Biochemist: On this face of peptide deformylase, from a Planctomycetota bacterium, one residue stands out: a glutamate on a helix, a charged side chain with leucine and phenylalanine for neighbours. How should a nanobody deal with it? Everything we say about structure and binding comes from computer prediction, and none of it has been measured at the bench.

Target sequence: MEILLYPDPRLQVACTPVGEVDGSVRALVGRMLELMFAHRGVGLAAPQVGVAARLFVASPGFDPEDCRVFINPRIVAASGVQEGDEGCLSFPEISCKLKRSARVTIEALDLAGRTFSQEAEELAARIYQHEIDHLDGRLLVDRMGSMARLAHRRALRDLQQRFEKARTT

Starting nanobody: QVQLVESGGGLVQPGRSLRLSCAASGYDISDLMMAWYRQAPGKQRELVASIFASGRAMYADSVKGRFTISRDNGKNTVYLQMNSLKPEDTAVYYCNVIVEGYWGQGTQVTVSS

A model of the two together, with the target as the first chain:
């Protein structure tokens, strides 16, 4: 299992809700958490590992004590505005300033299949909005404005060329 | 019913070793991240070590090189090998399923001369 990089088309699929939270879902979560930590990430969505399921894992504090799993998440409330740097494991070495809601409330299932509601602010809110974008097939590049895309045009082109080269070999 | 049962604690002299075990029942821990925590009297509980399903481990700085976390998924069990014990390691040690939040009752480790 490895992290998919832009522009792999599997990153841009609309993910399907998880039906039963079973042993295969637990195995996916365990592998995603390990991969997230290995690459020093604070969030990872299932499409980033080639699975079109509506789930993500996160550790906003980059700490085992702060591991979270959101299955079939949806934002049910959002307020305020924040602007800050945002990166993505599927866009290595690219970071740009993005506006996000400062506070969100998310409803999701846990690994026991139970519904829960969680409020998040600032960094955690940013991470969760980023991961939910992945589940809707929306990427960092889709949130960039014209200036950010121009500033990173070479890096984006390099990723595209790397993907095209891998396809032909 | 999910149960985590820690064992292997005791009273030992500084510089000695202990091996803790955490046996899980009622829940398959094979695919999940597991951890050992400790709580000394009057202090907050702190993370000591954690282990991924693959067997890859992470450690608190205070125990690196002295403690080793391991797992035997066939026995649904996690271990903590504690070498070169110091009085500062005195605490109740707890096993935990990281994402699920299941906790054991703890096992006392006392390091005293």
């Amino acid at each position: 299992m490895e992290i998919l990089l832009y522009p792999d088309p599997r990153l841009q699929v609309a993910c399907t809700p998880v039906g039963e939270v079973d042993g295969s879902v637990r195995a996916l979560v365990g592998r995603m958490l390990e991969l997230m930590f290995a690459h020093r990430g604070v969030g990872l969505a299932a499409p980033q590992v080639g699975v079109a399921a509506r789930l993500f894992v996160a550790s906003p504090g980059f700490d085992p004590e702060d591991c979270r799993v959101f299955i079939n998440p949806r934002i049910v409330a959002a307020s305020g505005v924040q602007e800050g740097d945002e990166g993505c494991l599927s866009f290595p070495e690219i970071s740009c300033k993005l506006k996000r809601s400062a506070r969100v409330t998310i409803e999701a299932l846990d690994l026991a299949g139970r519904t829960f509601s969680q409020e998040a602010e600032e960094l955690a809110a940013r991470i969760y909005q980023h991961e939910i974008d992945h589940l809707d097939g929306r990427l960092l590049v889709d949130r960039m404005g014209s200036m950010a895309r121009l500033a990173h045009r070479r890096a984006l082109r390099d990723l595209q060329q790397r993907f095209e080269k891998a396809r032909t070999t | 019913q999910v149960q985590l049962v820690e064992s292997g604690g005791g009273l030992v002299q500084p510089g000695r070793s202990l091996r803790l075990s955490c046996a899980a029942s009622g829940y398959d821990i094979s695919d999940l991240m597991m951890a050992w925590y400790r709580q000394a009297p009057g202090k907050q509980r702190e993370l000591v070590a954690s282990i991924f399903a693959s067997g890859r481990a992470m450690y608190a700085d205070s125990v690196k090189g002295r403690f080793t976390i391991s797992r035997d998924n066939g026995k649904n069990t996690v271990y903590l090998q504690m070498n070169s014990l110091k009085p500062e390691d005195t605490a109740v040690y707890y096993c935990n399923v990281i994402v699920e939040g299941y906790w054991g009752q703890g096992t006392q480790v006392t390091v005293s001369s």

Numbers simply count along each chain, so they follow no antibody scheme. The glutamate is target E34, with L33 and F37 on the same helix and P64, E65 and C67 on a nearby loop. The starting nanobody is our first parent. Its F52, in CDR2, packs on E34 and F37. What does F52H do?

Structural biologist: The mutation is predicted to be deleterious, so the parent stays as it is. The model gives no placement of H52 that can be trusted, so any new contacts are unknown. A likely reason is that histidine is smaller and more polar than phenylalanine, and so a poorer partner for F37.

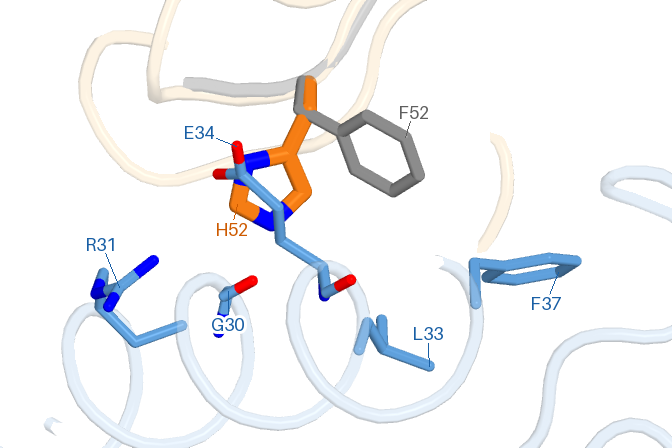
Close-up of F52H laid onto the earlier design's pose, with the old side chain in gray, the new one in orange and target residues G30, R31, L33, E34 and F37 in blue. Dashes in these pictures mark polar contacts in a single prediction; only those that persist from model to model count as bonds in the text.

Biochemist: Next is a triple variant, M33F/A53G/S54G. In the parent, M33 of CDR1 packs on target P64, the CDR2 residue S54 hydrogen-bonds to E34, and A53 has no steady contact. How does it fare?

Structural biologist: It ranks lower in the predictions, and the parent is kept. None of the three new residues is placed reliably. Losing the S54 side chain removes one polar partner for E34, which may contribute, but the three mutations can't be separated here.

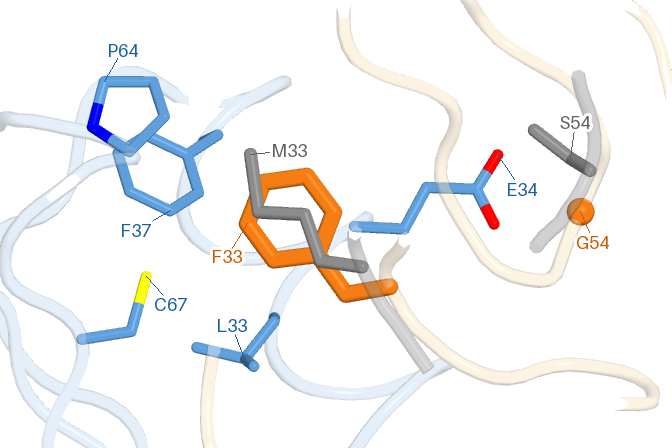
Close-up of M33F and S54G, with target residues L33, E34, F37, P64 and C67.

Biochemist: Now L32M/A53G, again on the starting nanobody. L32, in CDR1, only grazes target R26 and L111, and A53 still touches nothing steadily. Does this pair change much?

Structural biologist: A great deal: the modelled interface improves by a large margin, and this variant becomes the new parent. M32 now packs on R26, G53 comes just within reach of E34, and the backbone of S54 adds a hydrogen bond to E34 beside the one from its side chain. In exchange, S50 and I98 lose their packing on P64. Methionine's longer, flexible side chain may explain the better reach to R26, but the pair shares the credit.

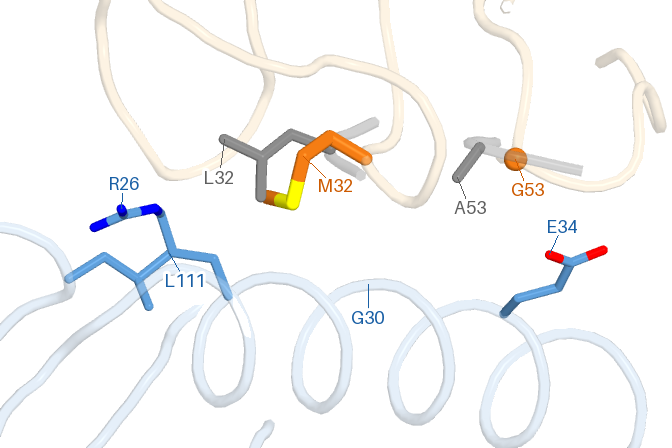
Close-up of L32M and A53G, with target residues R26, G30, E34 and L111.

Biochemist: On that new parent, consider Y27H/S54K/R56S. Y27 of CDR1 packs on R26, S54 bonds to E34 through both side chain and backbone, and R56 of CDR2 lies at the fringe of E34, F37 and A38. Could a lysine so near E34 help?

Structural biologist: Not in this combination, which is predicted to destabilize the complex strongly. The parent is unchanged. The new side chains have no dependable positions, so we can't say whether K54 ever meets E34. One plausible factor is Y27H, which puts a ring that can carry positive charge where tyrosine packed on an arginine, but the variant doesn't isolate it.

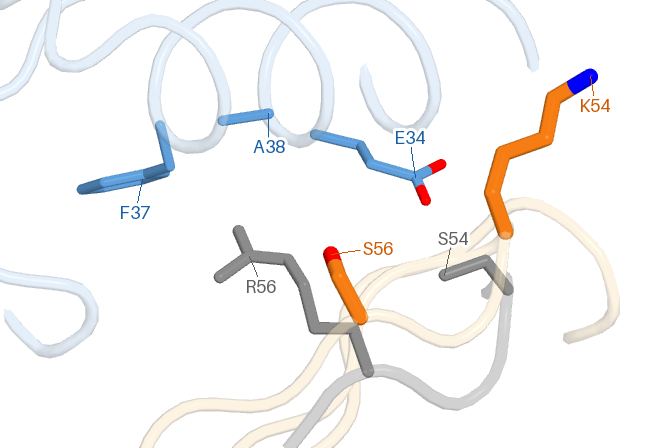
Close-up of S54K and R56S, with target residues E34, F37 and A38.

Biochemist: Then a single mutation in CDR3, V99W. In the parent, V99 packs on target C67, V69 and L111, all fairly greasy. Is a larger hydrophobic residue welcome?

Structural biologist: Tryptophan is predicted to be highly deleterious here, and V99 remains in the parent. No credible pose comes out for W99. Its bulk is the probable problem, since the polarity of the site hardly argues against it.

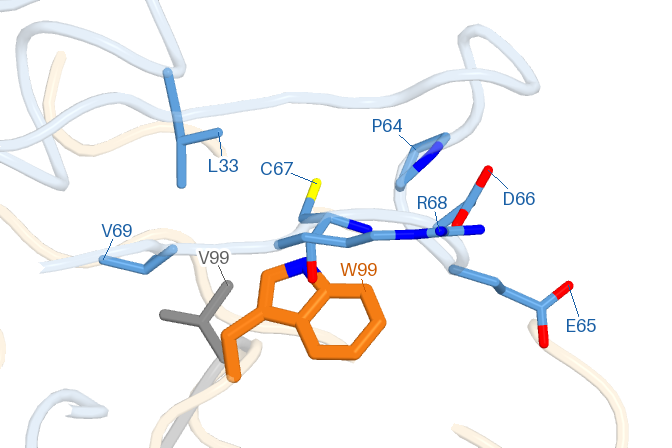
Close-up of V99W laid onto the earlier design's pose, with target residues L33, P64, E65, D66, C67, R68 and V69.

Biochemist: What about G53R, also alone? G53 in CDR2 sits just at the edge of E34, and arginine would bring a positive charge towards that acid.

Structural biologist: The charge doesn't rescue it: the variant ranks far lower in the predictions, and the parent keeps G53. Where R53 would go is unclear from the model. I infer that a long side chain is hard to fit where glycine has none.

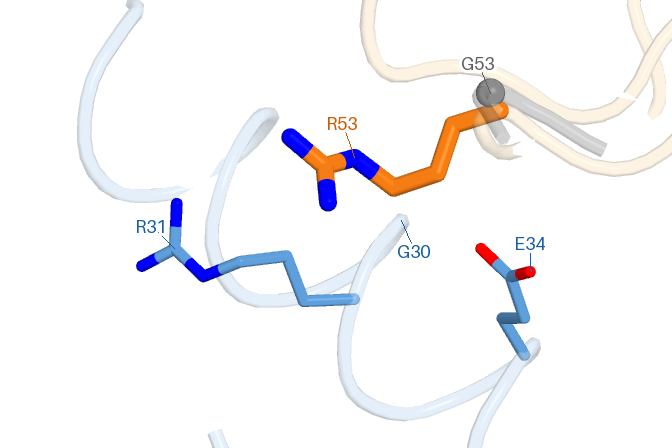
Close-up of G53R, with target residues G30, R31 and E34.

Biochemist: Back to position 99, this time with V99L. The old valine still packs on C67, V69 and L111. Does one extra carbon matter?

Structural biologist: It is predicted to be beneficial, and L99 is carried into a new parent. The leucine keeps all three valine contacts and adds packing on target L33 and R68. Being slightly larger, it probably fills space that valine leaves open.

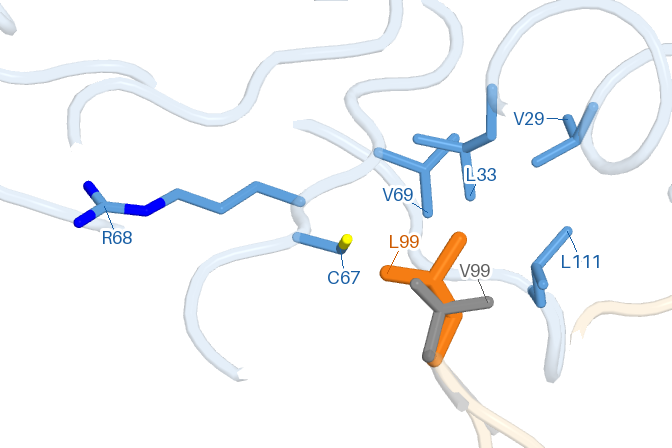
Close-up of V99L, with target residues V29, L33, C67, R68, V69 and L111.

Biochemist: The next variant, M33F/S54G/G101D, brings back two mutations from the earlier triple. M33 packs on P64, S54 bonds to E34 through side chain and backbone, and G101 in CDR3 has no steady contact.

Structural biologist: On this parent, the group is predicted to stabilize the complex, and it becomes the new parent. F33 packs on both P64 and C67, while G54 keeps the backbone hydrogen bond to E34 and gives up the side-chain one. F52 gains packing on L33, and D101 still has no steady partner. The broad aromatic ring of F33 may account for the wider contact, though the gain belongs to the three together.

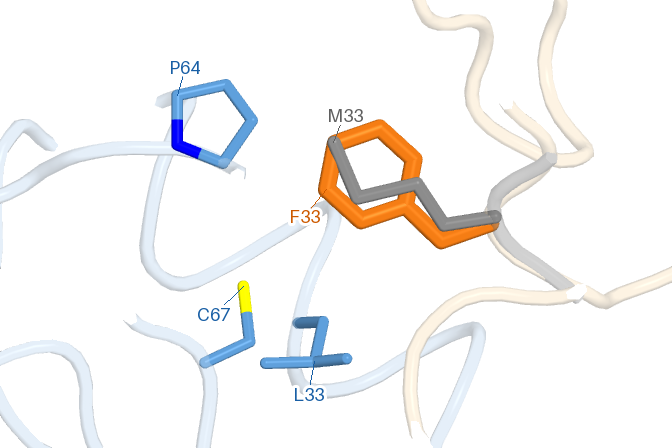
Close-up of M33F, with target residues L33, P64 and C67.

Biochemist: With that as the parent, take Y27K/G55K/I98L. Y27 packs on R26, G55 of CDR2 is only marginally in contact with E34, and I98 of CDR3 packs on C67.

Structural biologist: The modelled interface deteriorates badly, and the parent stands. None of the three replacements is confidently placed. K27 would set a positive charge against R26, a likely penalty, but nothing here shows how much G55K or I98L adds.

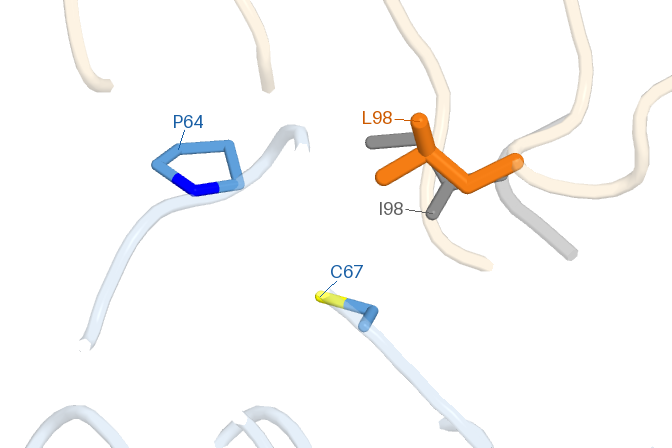
Close-up of I98L laid onto the earlier design's pose, with target residues P64 and C67.

Biochemist: Suppose position 27 stays aromatic, in Y27W/F33V. Y27 packs on R26, and F33 on P64 and C67.

Structural biologist: This variant also falls far below the parent in the predictions, so neither mutation is kept. W27 still packs on R26. V33, however, touches G30 and L33 instead of P64 and C67, and L99 loses its packing on L33. The smaller valine may simply be unable to cover the loop, but with two mutations that remains a suspicion.

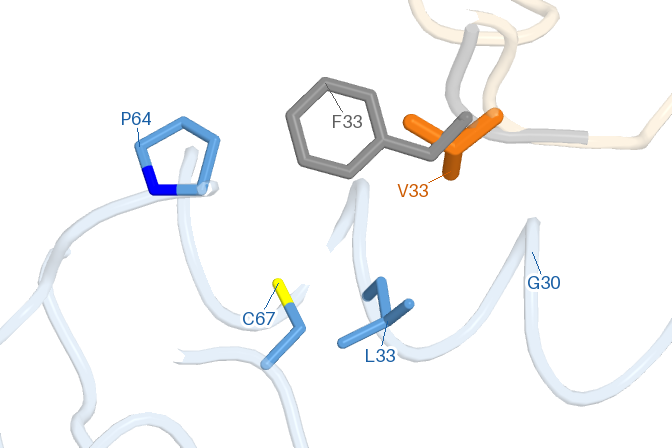
Close-up of F33V, with target residues G30, L33, P64 and C67.

Biochemist: E100V is a single mutation in CDR3. E100 packs on target L111, so a greasy valine might look at home there. Does it?

Structural biologist: It is predicted to be strongly deleterious, and E100 stays in the parent. V100 has no reliable position. The mutation removes a negative charge, but the parent's one listed contact, with L111, doesn't explain so large a loss.

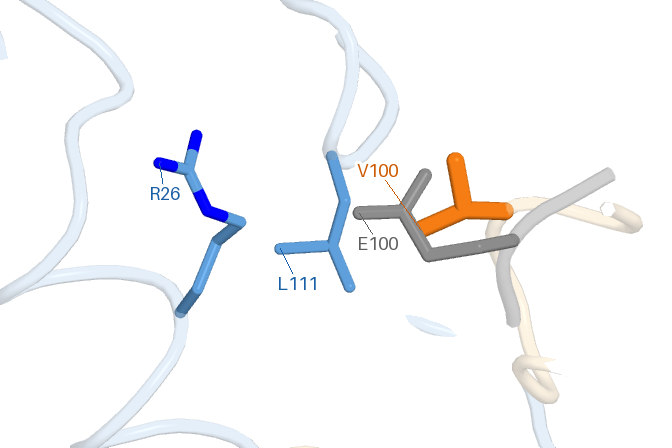
Close-up of E100V, with target residues R26 and L111.

Biochemist: Then Y27R/F52Q/G53A. Y27 packs on R26, F52 now covers L33, E34 and F37, and G53 only brushes E34.

Structural biologist: The complex is predicted to be much less stable, and the parent is retained. The model can't settle any of the three new residues. Glutamine is polar where phenylalanine met L33 and F37, a reasonable partial explanation, yet the blame can't be divided.

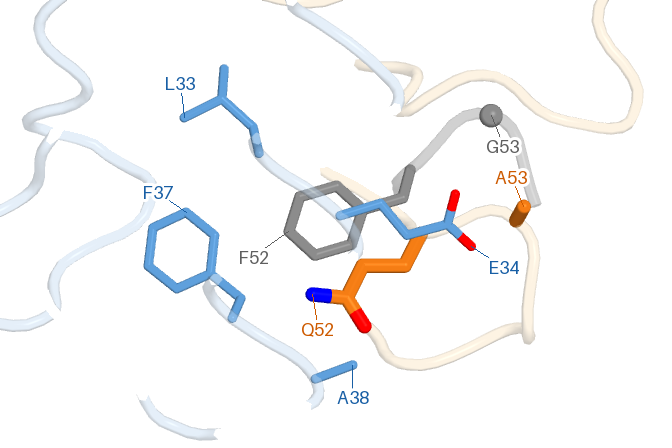
Close-up of F52Q and G53A, with target residues L33, E34, F37 and A38.

Biochemist: Position 27 has so far changed only in company. What does Y27A do alone, given that Y27 packs on R26?

Structural biologist: By itself it ranks far lower in the predictions, so Y27 is kept. A27 has no steady contact with the target. F33 shifts from P64 and C67 to L33, and L99 loses L33. New salt bridges appear, from E100 to R26 and from D101 to target R114, but they don't make up for the change. Alanine is probably too small to hold the R26 contact.

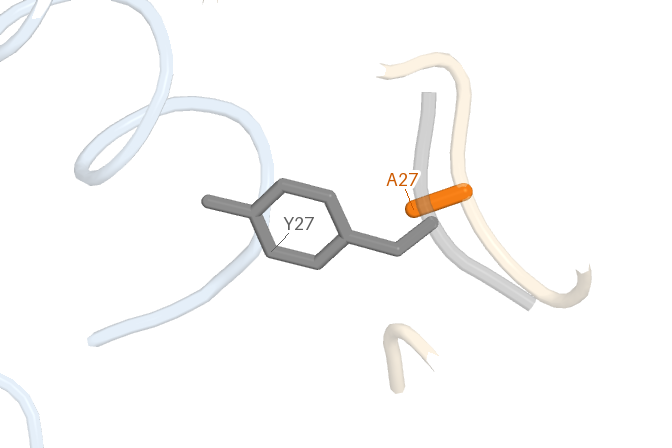
Close-up of Y27A with the old binder laid onto the new pose, where no target residue is close enough to be drawn.

Biochemist: Now S50E/F52I/G55Y, all in CDR2. S50 is at most a marginal neighbour of P64, F52 packs on L33, E34 and F37, and G55 is at the edge of E34.

Structural biologist: The trio is predicted to be highly deleterious, leaving the parent as it was. There is no trustworthy view of the new side chains. Isoleucine is greasy but lacks an aromatic ring, which may matter beside F37. S50E and G55Y could be equally responsible.

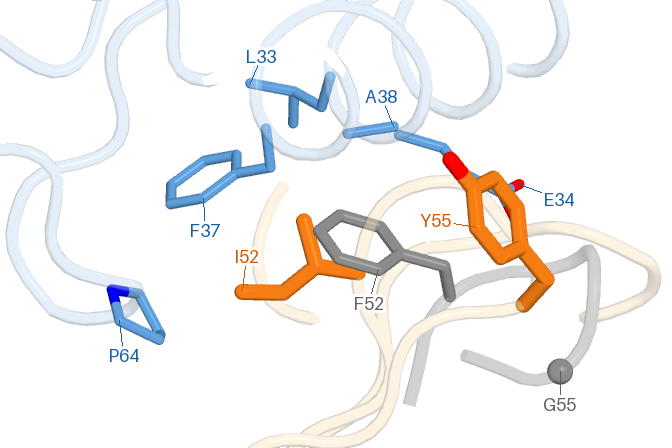
Close-up of F52I and G55Y laid onto the earlier design's pose, with target residues L33, E34, F37, A38 and P64.

Biochemist: F52L/L99F exchanges the two kinds of side chain. F52 packs on L33, E34 and F37, and L99 on L33, C67, R68, V69 and L111. Is hydrophobicity alone enough?

Structural biologist: Apparently not: the modelled interface deteriorates sharply, and the parent keeps F52 and L99. Neither new residue is placed with confidence. The likely issue is shape, as both positions stay hydrophobic, but the variant can't say which one matters more.

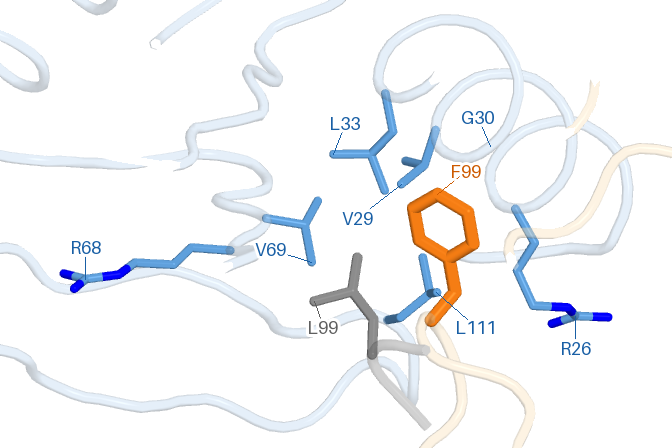
Close-up of L99F laid onto the earlier design's pose, with target residues R26, V29, G30, L33, R68, V69 and L111.

Biochemist: Consider Y27N/R56M/L99V, which returns position 99 to valine. Y27 packs on R26, R56 barely reaches E34, F37 and A38, and L99 has its five contacts.

Structural biologist: It is predicted to be far worse than the parent, which doesn't change. Again, the new contacts can't be read from the model. Asparagine lacks tyrosine's ring for packing on R26, a probable cost, while the shares of R56M and L99V stay unknown.

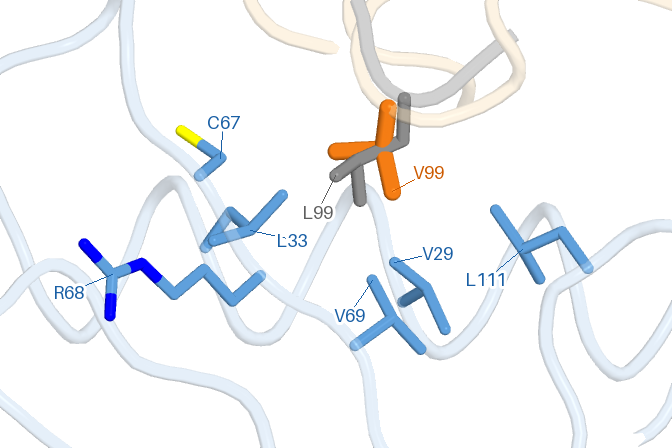
Close-up of L99V, with target residues V29, L33, C67, R68, V69 and L111.

Biochemist: And G55A, on its own? G55 makes only slight contact with E34, and alanine adds a single methyl group.

Structural biologist: Small as it is, the mutation is predicted to destabilize the complex severely, and G55 stays. A55 has no dependable pose. There may be no room for a side chain, or the loop may need glycine's flexibility; the contacts don't decide it.

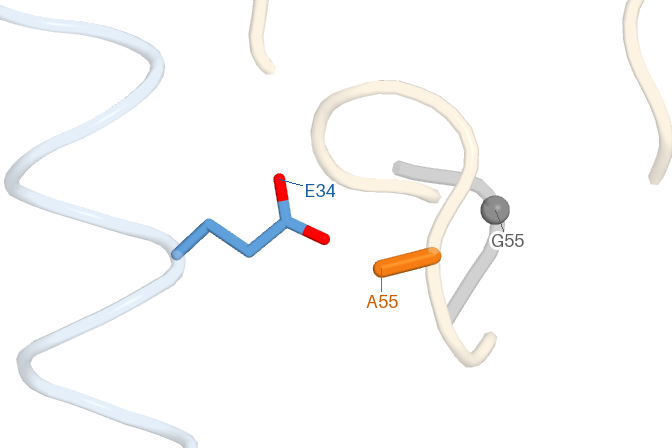
Close-up of G55A laid onto the earlier design's pose, with target residue E34.

Biochemist: Which design ends up best overall, then?

Structural biologist: The parent that came from M33F/S54G/G101D. Relative to the starting nanobody it carries L32M, M33F, A53G, S54G, V99L and G101D. It ranks far higher than the start in the predictions, and its modelled interface is confident.

Final nanobody: QVQLVESGGGLVQPGRSLRLSCAASGYDISDMFMAWYRQAPGKQRELVASIFGGGRAMYADSVKGRFTISRDNGKNTVYLQMNSLKPEDTAVYYCNVILEDYWGQGTQVTVSS

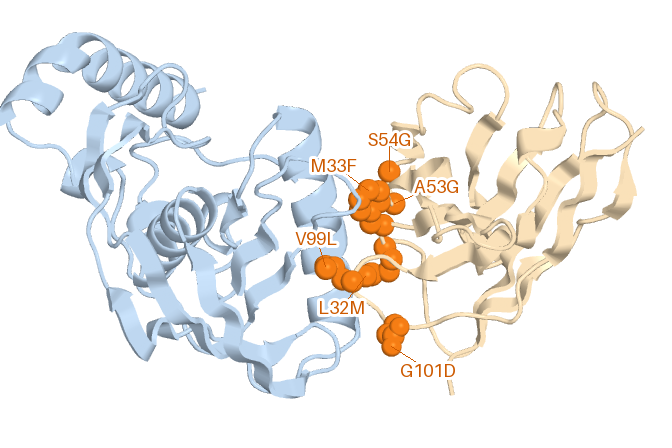
The whole final complex, with the target in pale blue, the binder in pale orange, and the side chains that differ from the start as orange spheres.

Biochemist: So what does this target want from a binder?

Structural biologist: The predictions favor an aromatic residue at binder position 27, against R26. Y27A alone is very costly, and every other replacement there fails in company, including tryptophan, which keeps the contact. M32 also packs on R26, though its benefit came together with A53G.

At position 52, they favor phenylalanine over L33, E34 and F37. Histidine alone is worse, and glutamine, isoleucine and leucine all appear in failed combinations. Position 99 wants a mid-sized greasy side chain: leucine beats valine, tryptophan is far too much, and phenylalanine fails alongside F52L. F33 seems to suit P64 and C67, but M33F belongs to one losing group and one winning group, so its value may depend on the rest of the design.

Biochemist: And E34 itself?

Structural biologist: The final model meets it with the backbone of G54 and the flank of F52, not with a positive charge. Keep the neighbouring CDR2 loop slim: G53R and G55A are each strongly unfavorable alone. S54K fails too, but only in a group. Keep E100 as well, even though its contact with L111 doesn't explain why valine does so badly.

I98L, S50E and the changes at R56 were never tested alone, so they remain open questions. In short, the predictions favor aromatics at 27 and 52, leucine at 99, and glycines beside E34, and they warn against bulk or added charge in that loop.